Student: Which surface of the target does this minibinder cover?

Tutor: It lies across the helices of a four helix bundle protein from the Parcubacteria group, on a patch of aromatic and aliphatic side chains bordered by charged and polar ones. All structures here are predicted, and every verdict on binding is computed from them rather than measured.

Student: The target sequence is MNQFSKHVQKSYDLEERTAKFAERLMGLVKDVEHNDVNYIISKQLLRSGISMGANYCEANAASLGRDFRNKIYLCKKETNETKFHLRMIAKDSPALEDQLRVLWQEAHELPLIFQKIATTIDAKKQKSSVGD

The starting binder, 66 residues long, is MNDEAKKILKQAREAAADFKAARKAGDKKKILKSYNKIGEKMSELLDASDDPDEAFRIAEELQEKL

The two are predicted to dock like this:
Amino acid sequence: MNQFSKHVQKSYDLEERTAKFAERLMGLVKDVEHNDVNYIISKQLLRSGISMGANYCEANAASLGRDFRNKIYLCKKETNETKFHLRMIAKDSPALEDQLRVLWQEAHELPLIFQKIATTIDAKKQKSSVGD
Amino acid sequence: MNDEAKKILKQAREAAADFKAARKAGDKKKILKSYNKIGEKMSELLDASDDPDEAFRIAEELQEKL
Repeated sequence: MNQFSKHVQKSYDLEERTAKFAERLMGLVKDVEHNDVNYIISKQLLRSGISMGANYCEANAASLGRDFRNKIYLCKKETNETKFHLRMIAKDSPALEDQLRVLWQEAHELPLIFQKIATTIDAKKQKSSVGD
Repeated sequence: MNDEAKKILKQAREAAADFKAARKAGDKKKILKSYNKIGEKMSELLDASDDPDEAFRIAEELQEKL
């Protein structure tokens, strides 16, 4: 199995993975107890989680390295924000612990993956922007 | 960590304290304002840092302490 085929399959799997994550977030929000704090957090959770998936789809469609890297960085920021919102919901929603654990695990892993991709791209660009 | 990033991190920690206080008070406007500010400052920290891996690690630590 060659490196190119493996890379393409991995990229496609991540697109599906982020779509599934957004679907699970929508399901979670329906189950969260309605109160003032959870309303605010849930609104921001959905915004960031959906935006993360959209940004990855755009990155995956990008043909230029800089545009791809910029979109991956946005994915990383949005996923980190989504992780923040999930942690805050978890503090107030013990009845949803199992569902939150699955989502939190994904929200923990996704920004690590995006960070790794971004770091790899920055290393290949060398330190052309560091010296300035 | 550079001086800009240190300033942003201090602001993020202040916003976190404001959020905790607003939750105790039940002040909906202050809850929303401080919650959004935490997110904004964490995003700014990621942009300002010279070391992205360090910035994400620090942002995660801030999140865990809330």

What does p.Arg23His do in the binder's first helix?

Tutor: It gives a better predicted binder, which becomes the incumbent. Arg23 forms a salt bridge with target Asp92, whereas histidine only grazes target Lys91 and Asp92. Binder Leu32 gains packing against target Val37, but binder Lys28 loses its salt bridge to target Asp36, and binder Leu66 its contact with target Phe84. These contacts do not readily explain the gain.

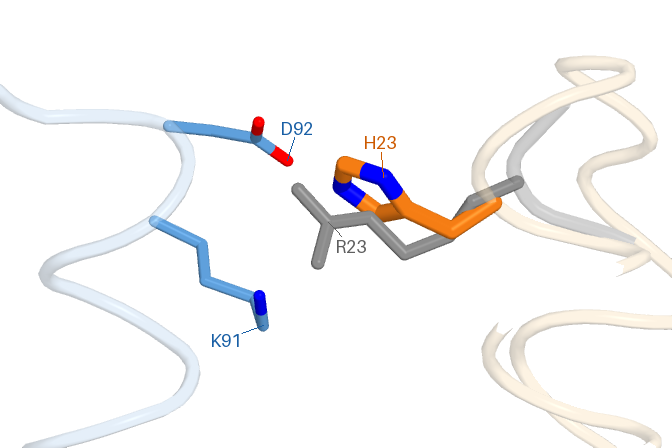
The replacement p.Arg23His near target Lys91 and Asp92, with the old binder laid onto the new pose, the old side chain gray, the new one orange and target residues blue. The close-ups each come from a single predicted structure, whose polar contacts are dashed; the text follows the consensus of the predictions, so the two can differ.

Student: What about p.Leu46Trp/p.Glu64Tyr?

Tutor: The modelled interface deteriorates, so neither is kept. In helix 2, Leu46 rests against target Lys77 and has a backbone hydrogen bond to target Tyr73. Tryptophan contacts both, plus target Lys76, but lacks that bond. In helix 3, Tyr64 gains a backbone hydrogen bond to target Arg87, which glutamate hardly reaches. Binder Phe56 loses contact with Tyr73 and Lys77, perhaps through crowding, though either replacement could be responsible.

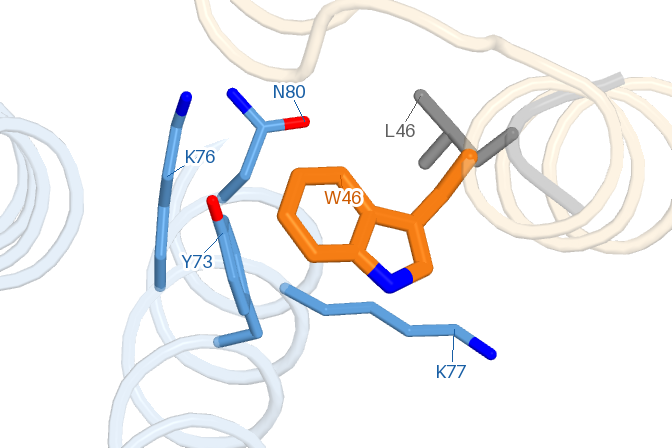
The replacement p.Leu46Trp with target Tyr73, Lys76, Lys77 and Asn80.

Student: And p.Gly39Ser, in helix 2?

Tutor: This mutant is a far better predicted binder and takes over as the incumbent. Glycine scarcely meets target Phe84, while serine sits against the ring, plausibly filling a small gap. Serine may also steady the helix. Binder Leu66 regains Phe84, binder Tyr35 reaches target Gln44, and binder His23 hydrogen-bonds to target Asp92, although binder Asn36 loses its bond to Gln44.

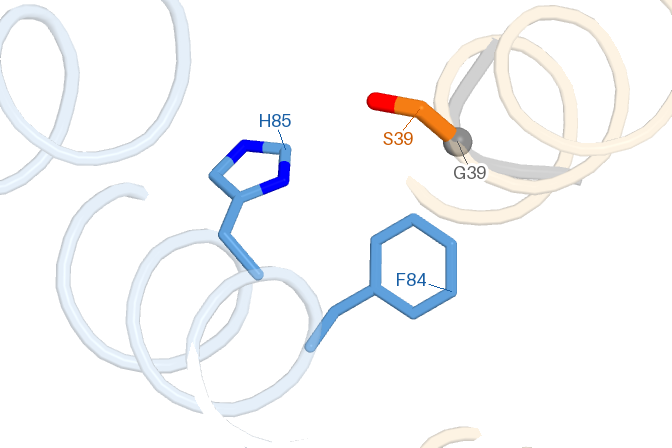
The replacement p.Gly39Ser beside target Phe84 and His85.

Student: How does p.Glu44Gln fare?

Tutor: Predicted binding is essentially unchanged, and the incumbent stays. Neither side chain at this helix 2 position contacts the target consistently, which probably makes the charge unimportant.

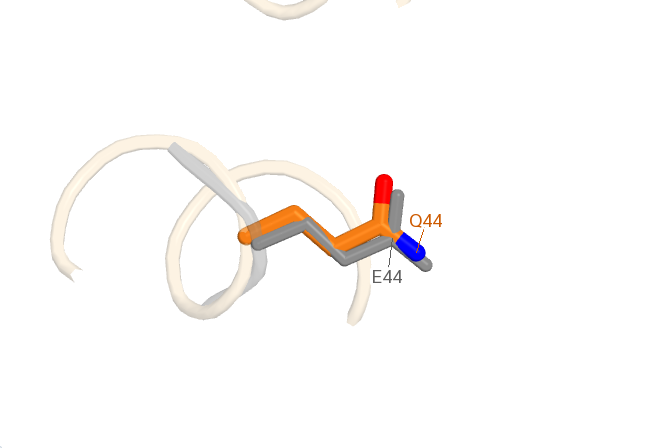
The replacement p.Glu44Gln, with no target residue near enough to draw.

Student: What happens with p.Ile38Ser?

Tutor: It is a far poorer predicted binder. Ile38, in helix 2, lies against target Phe84, and with serine the binder cannot be placed reliably. A small polar group presumably fails to supply the hydrophobic cover that the ring needs.

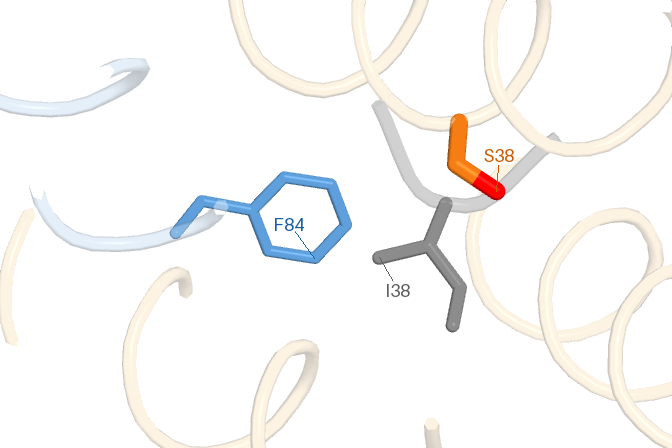
The replacement p.Ile38Ser beside target Phe84.

Student: And p.Ala59Ile, in helix 3?

Tutor: The modelled interface deteriorates. Alanine and isoleucine both just brush target Asn80, so the added bulk gains no packing, and binder Gln63 loses its hydrogen bond to the backbone of target Phe84. A branched hydrophobic group may fit this polar spot badly.

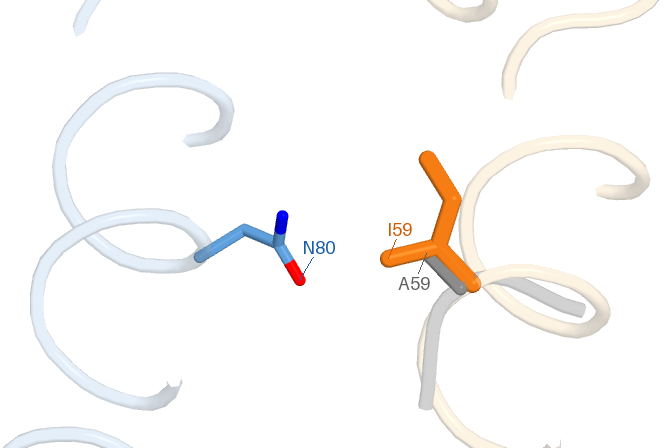
The replacement p.Ala59Ile beside target Asn80.

Student: What does p.Leu46Phe do?

Tutor: It makes a poorer predicted binder. Phenylalanine keeps leucine's backbone hydrogen bond to target Tyr73 and its packing with target Lys77, and adds target Asn80, so the contacts leave the decline unexplained. Taken with the tryptophan mutant, it suggests that aromatic bulk is unwelcome here.

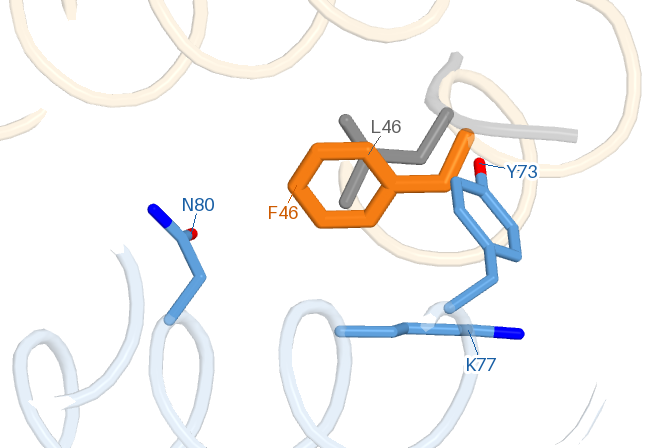
The replacement p.Leu46Phe with target Tyr73, Lys77 and Asn80.

Student: How about p.Pro52Lys/p.Ala59Ser, both in helix 3?

Tutor: The modelled interface improves, and both pass into the incumbent. Lys52 leans on target Tyr73 as proline does. Ser59 turns alanine's faint contact with target Asn80 into a hydrogen bond, and binder Asp47 gains hydrogen bonding to Tyr73. A small hydroxyl suits an amide partner, and removing proline may let the helix adjust, but the two contributions cannot be separated.

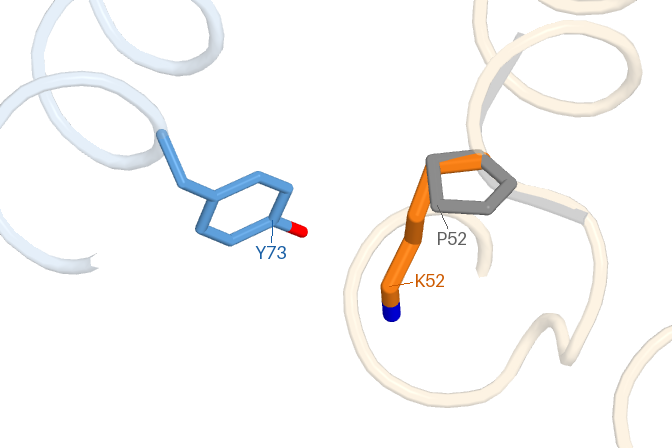
The replacement p.Pro52Lys beside target Tyr73.

Student: And p.Phe56Gly/p.Glu60Met, in the same helix?

Tutor: That mutant is a much poorer predicted binder. In the incumbent, Phe56 nestles among target Tyr73, Lys76, Lys77 and Asn80, while Glu60 forms salt bridges with target Lys83 and Arg87. The mutant has no dependable bound arrangement. Lost packing, lost charge pairing or glycine's flexibility could each contribute.

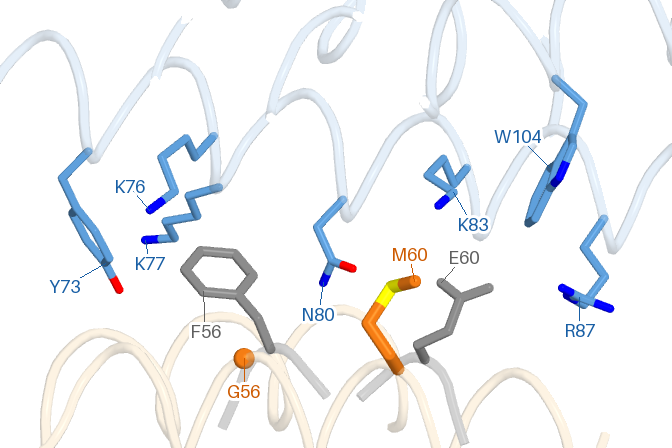
The replacements p.Phe56Gly/p.Glu60Met with target Tyr73, Lys76, Lys77, Asn80, Lys83, Arg87 and Trp104.

Student: What comes of p.Phe56Lys?

Tutor: The modelled interface deteriorates sharply. Lysine gives up the ring's packing and merely skims target Asn80. Binder Leu46 and Asp47 lose their backbone hydrogen bonds to target Tyr73, and binder Ser59 its bond to Asn80, though binder Ser39 gains one to target Glu81. A positive charge probably sits badly beside target Lys76 and Lys77.

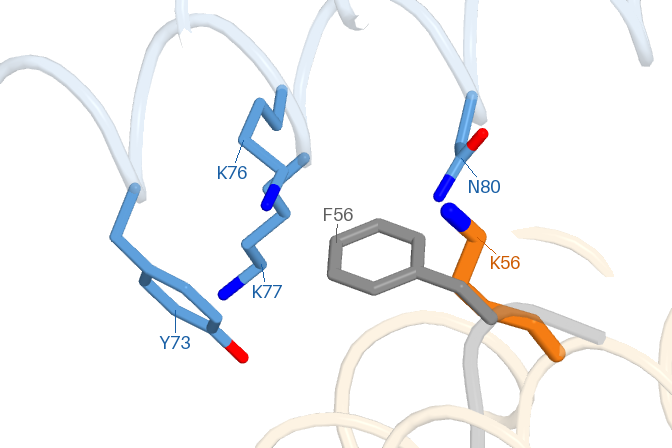
The replacement p.Phe56Lys with target Tyr73, Lys76, Lys77 and Asn80.

Student: And p.Phe56Ile?

Tutor: Predicted binding holds about level, so Phe56 stays. Of the ring's partners, isoleucine keeps only target Lys76, which also gains a salt bridge from binder Asp53. Binder Asp47 loses its bonds to target Tyr73, and binder Glu60 its bridge to target Arg87. A sizeable hydrophobic group seems to suffice here without being aromatic.

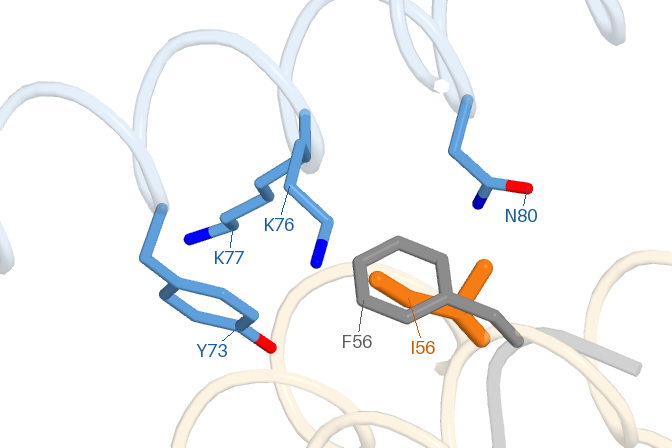
The replacement p.Phe56Ile with target Tyr73, Lys76, Lys77 and Asn80.

Student: What about p.Leu66Arg, at the binder's tail?

Tutor: The result is a far poorer predicted binder. Leucine covers target Phe84 and Met88 and makes a backbone hydrogen bond to target Lys91. Arginine retains only Met88, and binder Glu60 loses its bridge to target Arg87. The likely trouble is a positive charge on a hydrophobic patch already flanked by basic residues.

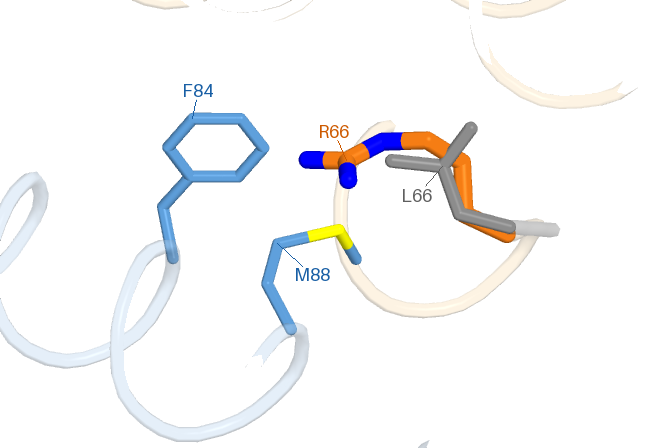
The replacement p.Leu66Arg beside target Phe84 and Met88.

Student: How does p.Phe56Ser compare with the incumbent?

Tutor: Its modelled interface deteriorates greatly. The ring's broad packing shrinks to a glancing contact with target Asn80. Farther away, binder Phe19 and His23 lose target Lys91, and His23 its bond to target Asp92. Since serine is uncharged, losing hydrophobic bulk appears damaging in itself.

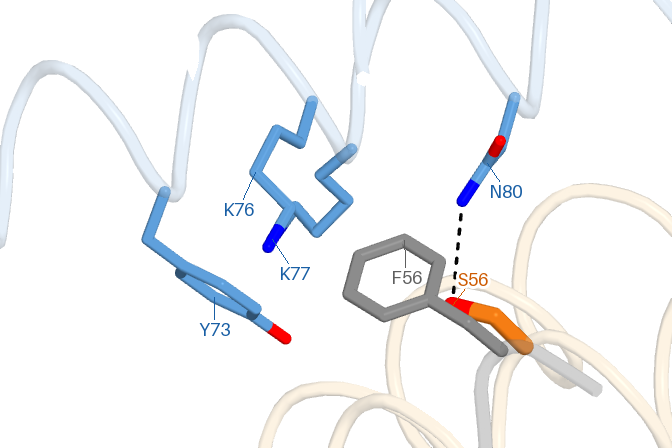
The replacement p.Phe56Ser with target Tyr73, Lys76, Lys77 and Asn80.

Student: And p.Lys28Arg, in helix 2?

Tutor: It is a comparable predicted binder and is not adopted. In the incumbent, Lys28 touches target Asp36 and Val37 and again forms the Asp36 salt bridge. Arginine keeps only Val37, so that bridge looks dispensable.

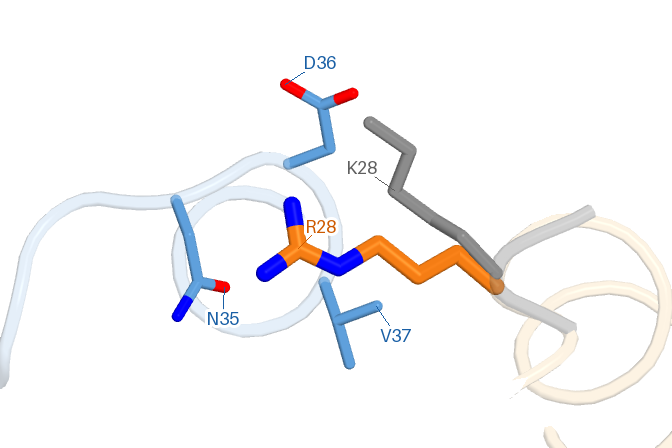
The replacement p.Lys28Arg with target Asn35, Asp36 and Val37.

Student: What does p.Glu64Phe do?

Tutor: The modelled interface is about as good as before, and Glu64 remains. Glutamate hardly reaches target Arg87, whereas phenylalanine lies against both it and target Trp104. Binder Gln63 gains a hydrogen bond to the backbone of target Asn80, but binder Glu60 loses its Arg87 bridge, so the effects may cancel.

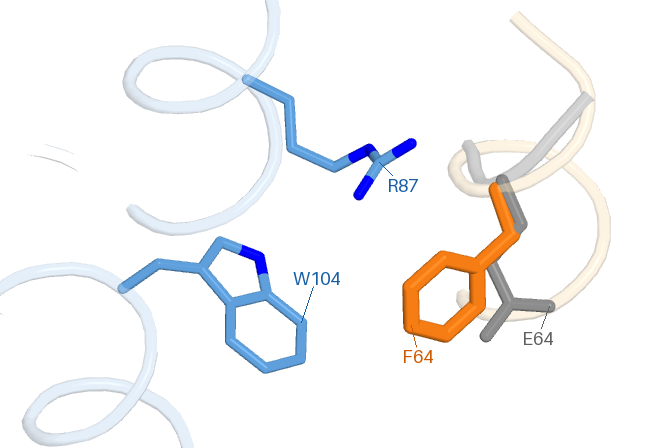
The replacement p.Glu64Phe beside target Arg87 and Trp104.

Student: And p.Asp47Val, in helix 2?

Tutor: This is a much poorer predicted binder. Aspartate hydrogen-bonds to target Tyr73 and pairs its charge with target Lys77, while valine only grazes that lysine. The site apparently calls for the polar interactions that a carboxylate provides.

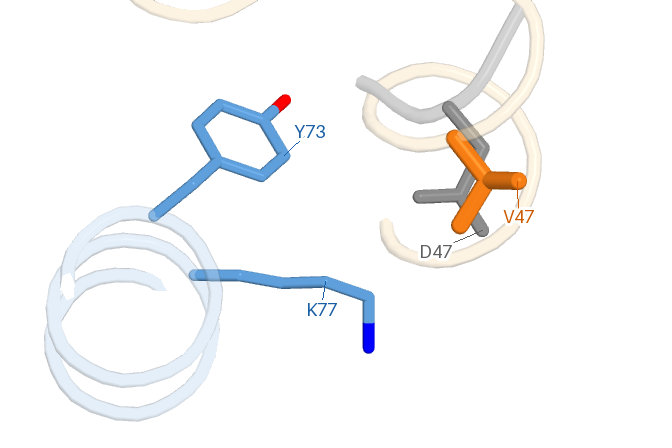
The replacement p.Asp47Val beside target Tyr73 and Lys77.

Student: Which design comes out best overall?

Tutor: The one carrying p.Arg23His/p.Gly39Ser/p.Pro52Lys/p.Ala59Ser, a far better predicted binder than the start, with a confidently modelled interface. Its sequence is MNDEAKKILKQAREAAADFKAAHKAGDKKKILKSYNKISEKMSELLDASDDKDEAFRISEELQEKL

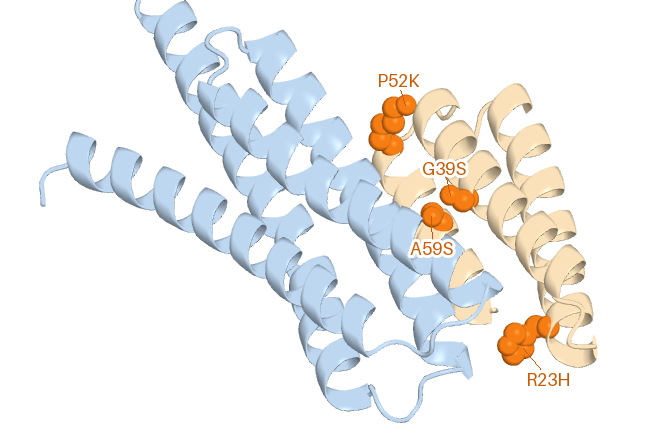
The final complex, with the target pale blue, the binder pale orange and side chains that differ from the start as orange spheres.

Student: So what does this target want from a binder?

Tutor: The predictions favor close, mostly hydrophobic cover over target Phe84 and Met88, supplied by binder Phe19, Tyr35, Ile38, Met42 and Leu66, with serine rather than glycine at binder position 39. Around target Tyr73, Lys76 and Lys77, they favor a binder with phenylalanine or isoleucine at 56, leucine at 46 and aspartate at 47. Histidine is preferred to arginine at binder position 23. Binder Ser59 and Gln63 hydrogen-bond to target Asn80, and binder Glu60 pairs with target Lys83 and Arg87, although Ser59's benefit is seen only alongside binder Lys52.

On the binder, the predictions argue against serine at 38, small or positive residues at 56, arginine at 66, valine at 47, aromatics at 46 and isoleucine at 59. The replacements at 28, 44 and 64 make little predicted difference, even where they add contacts.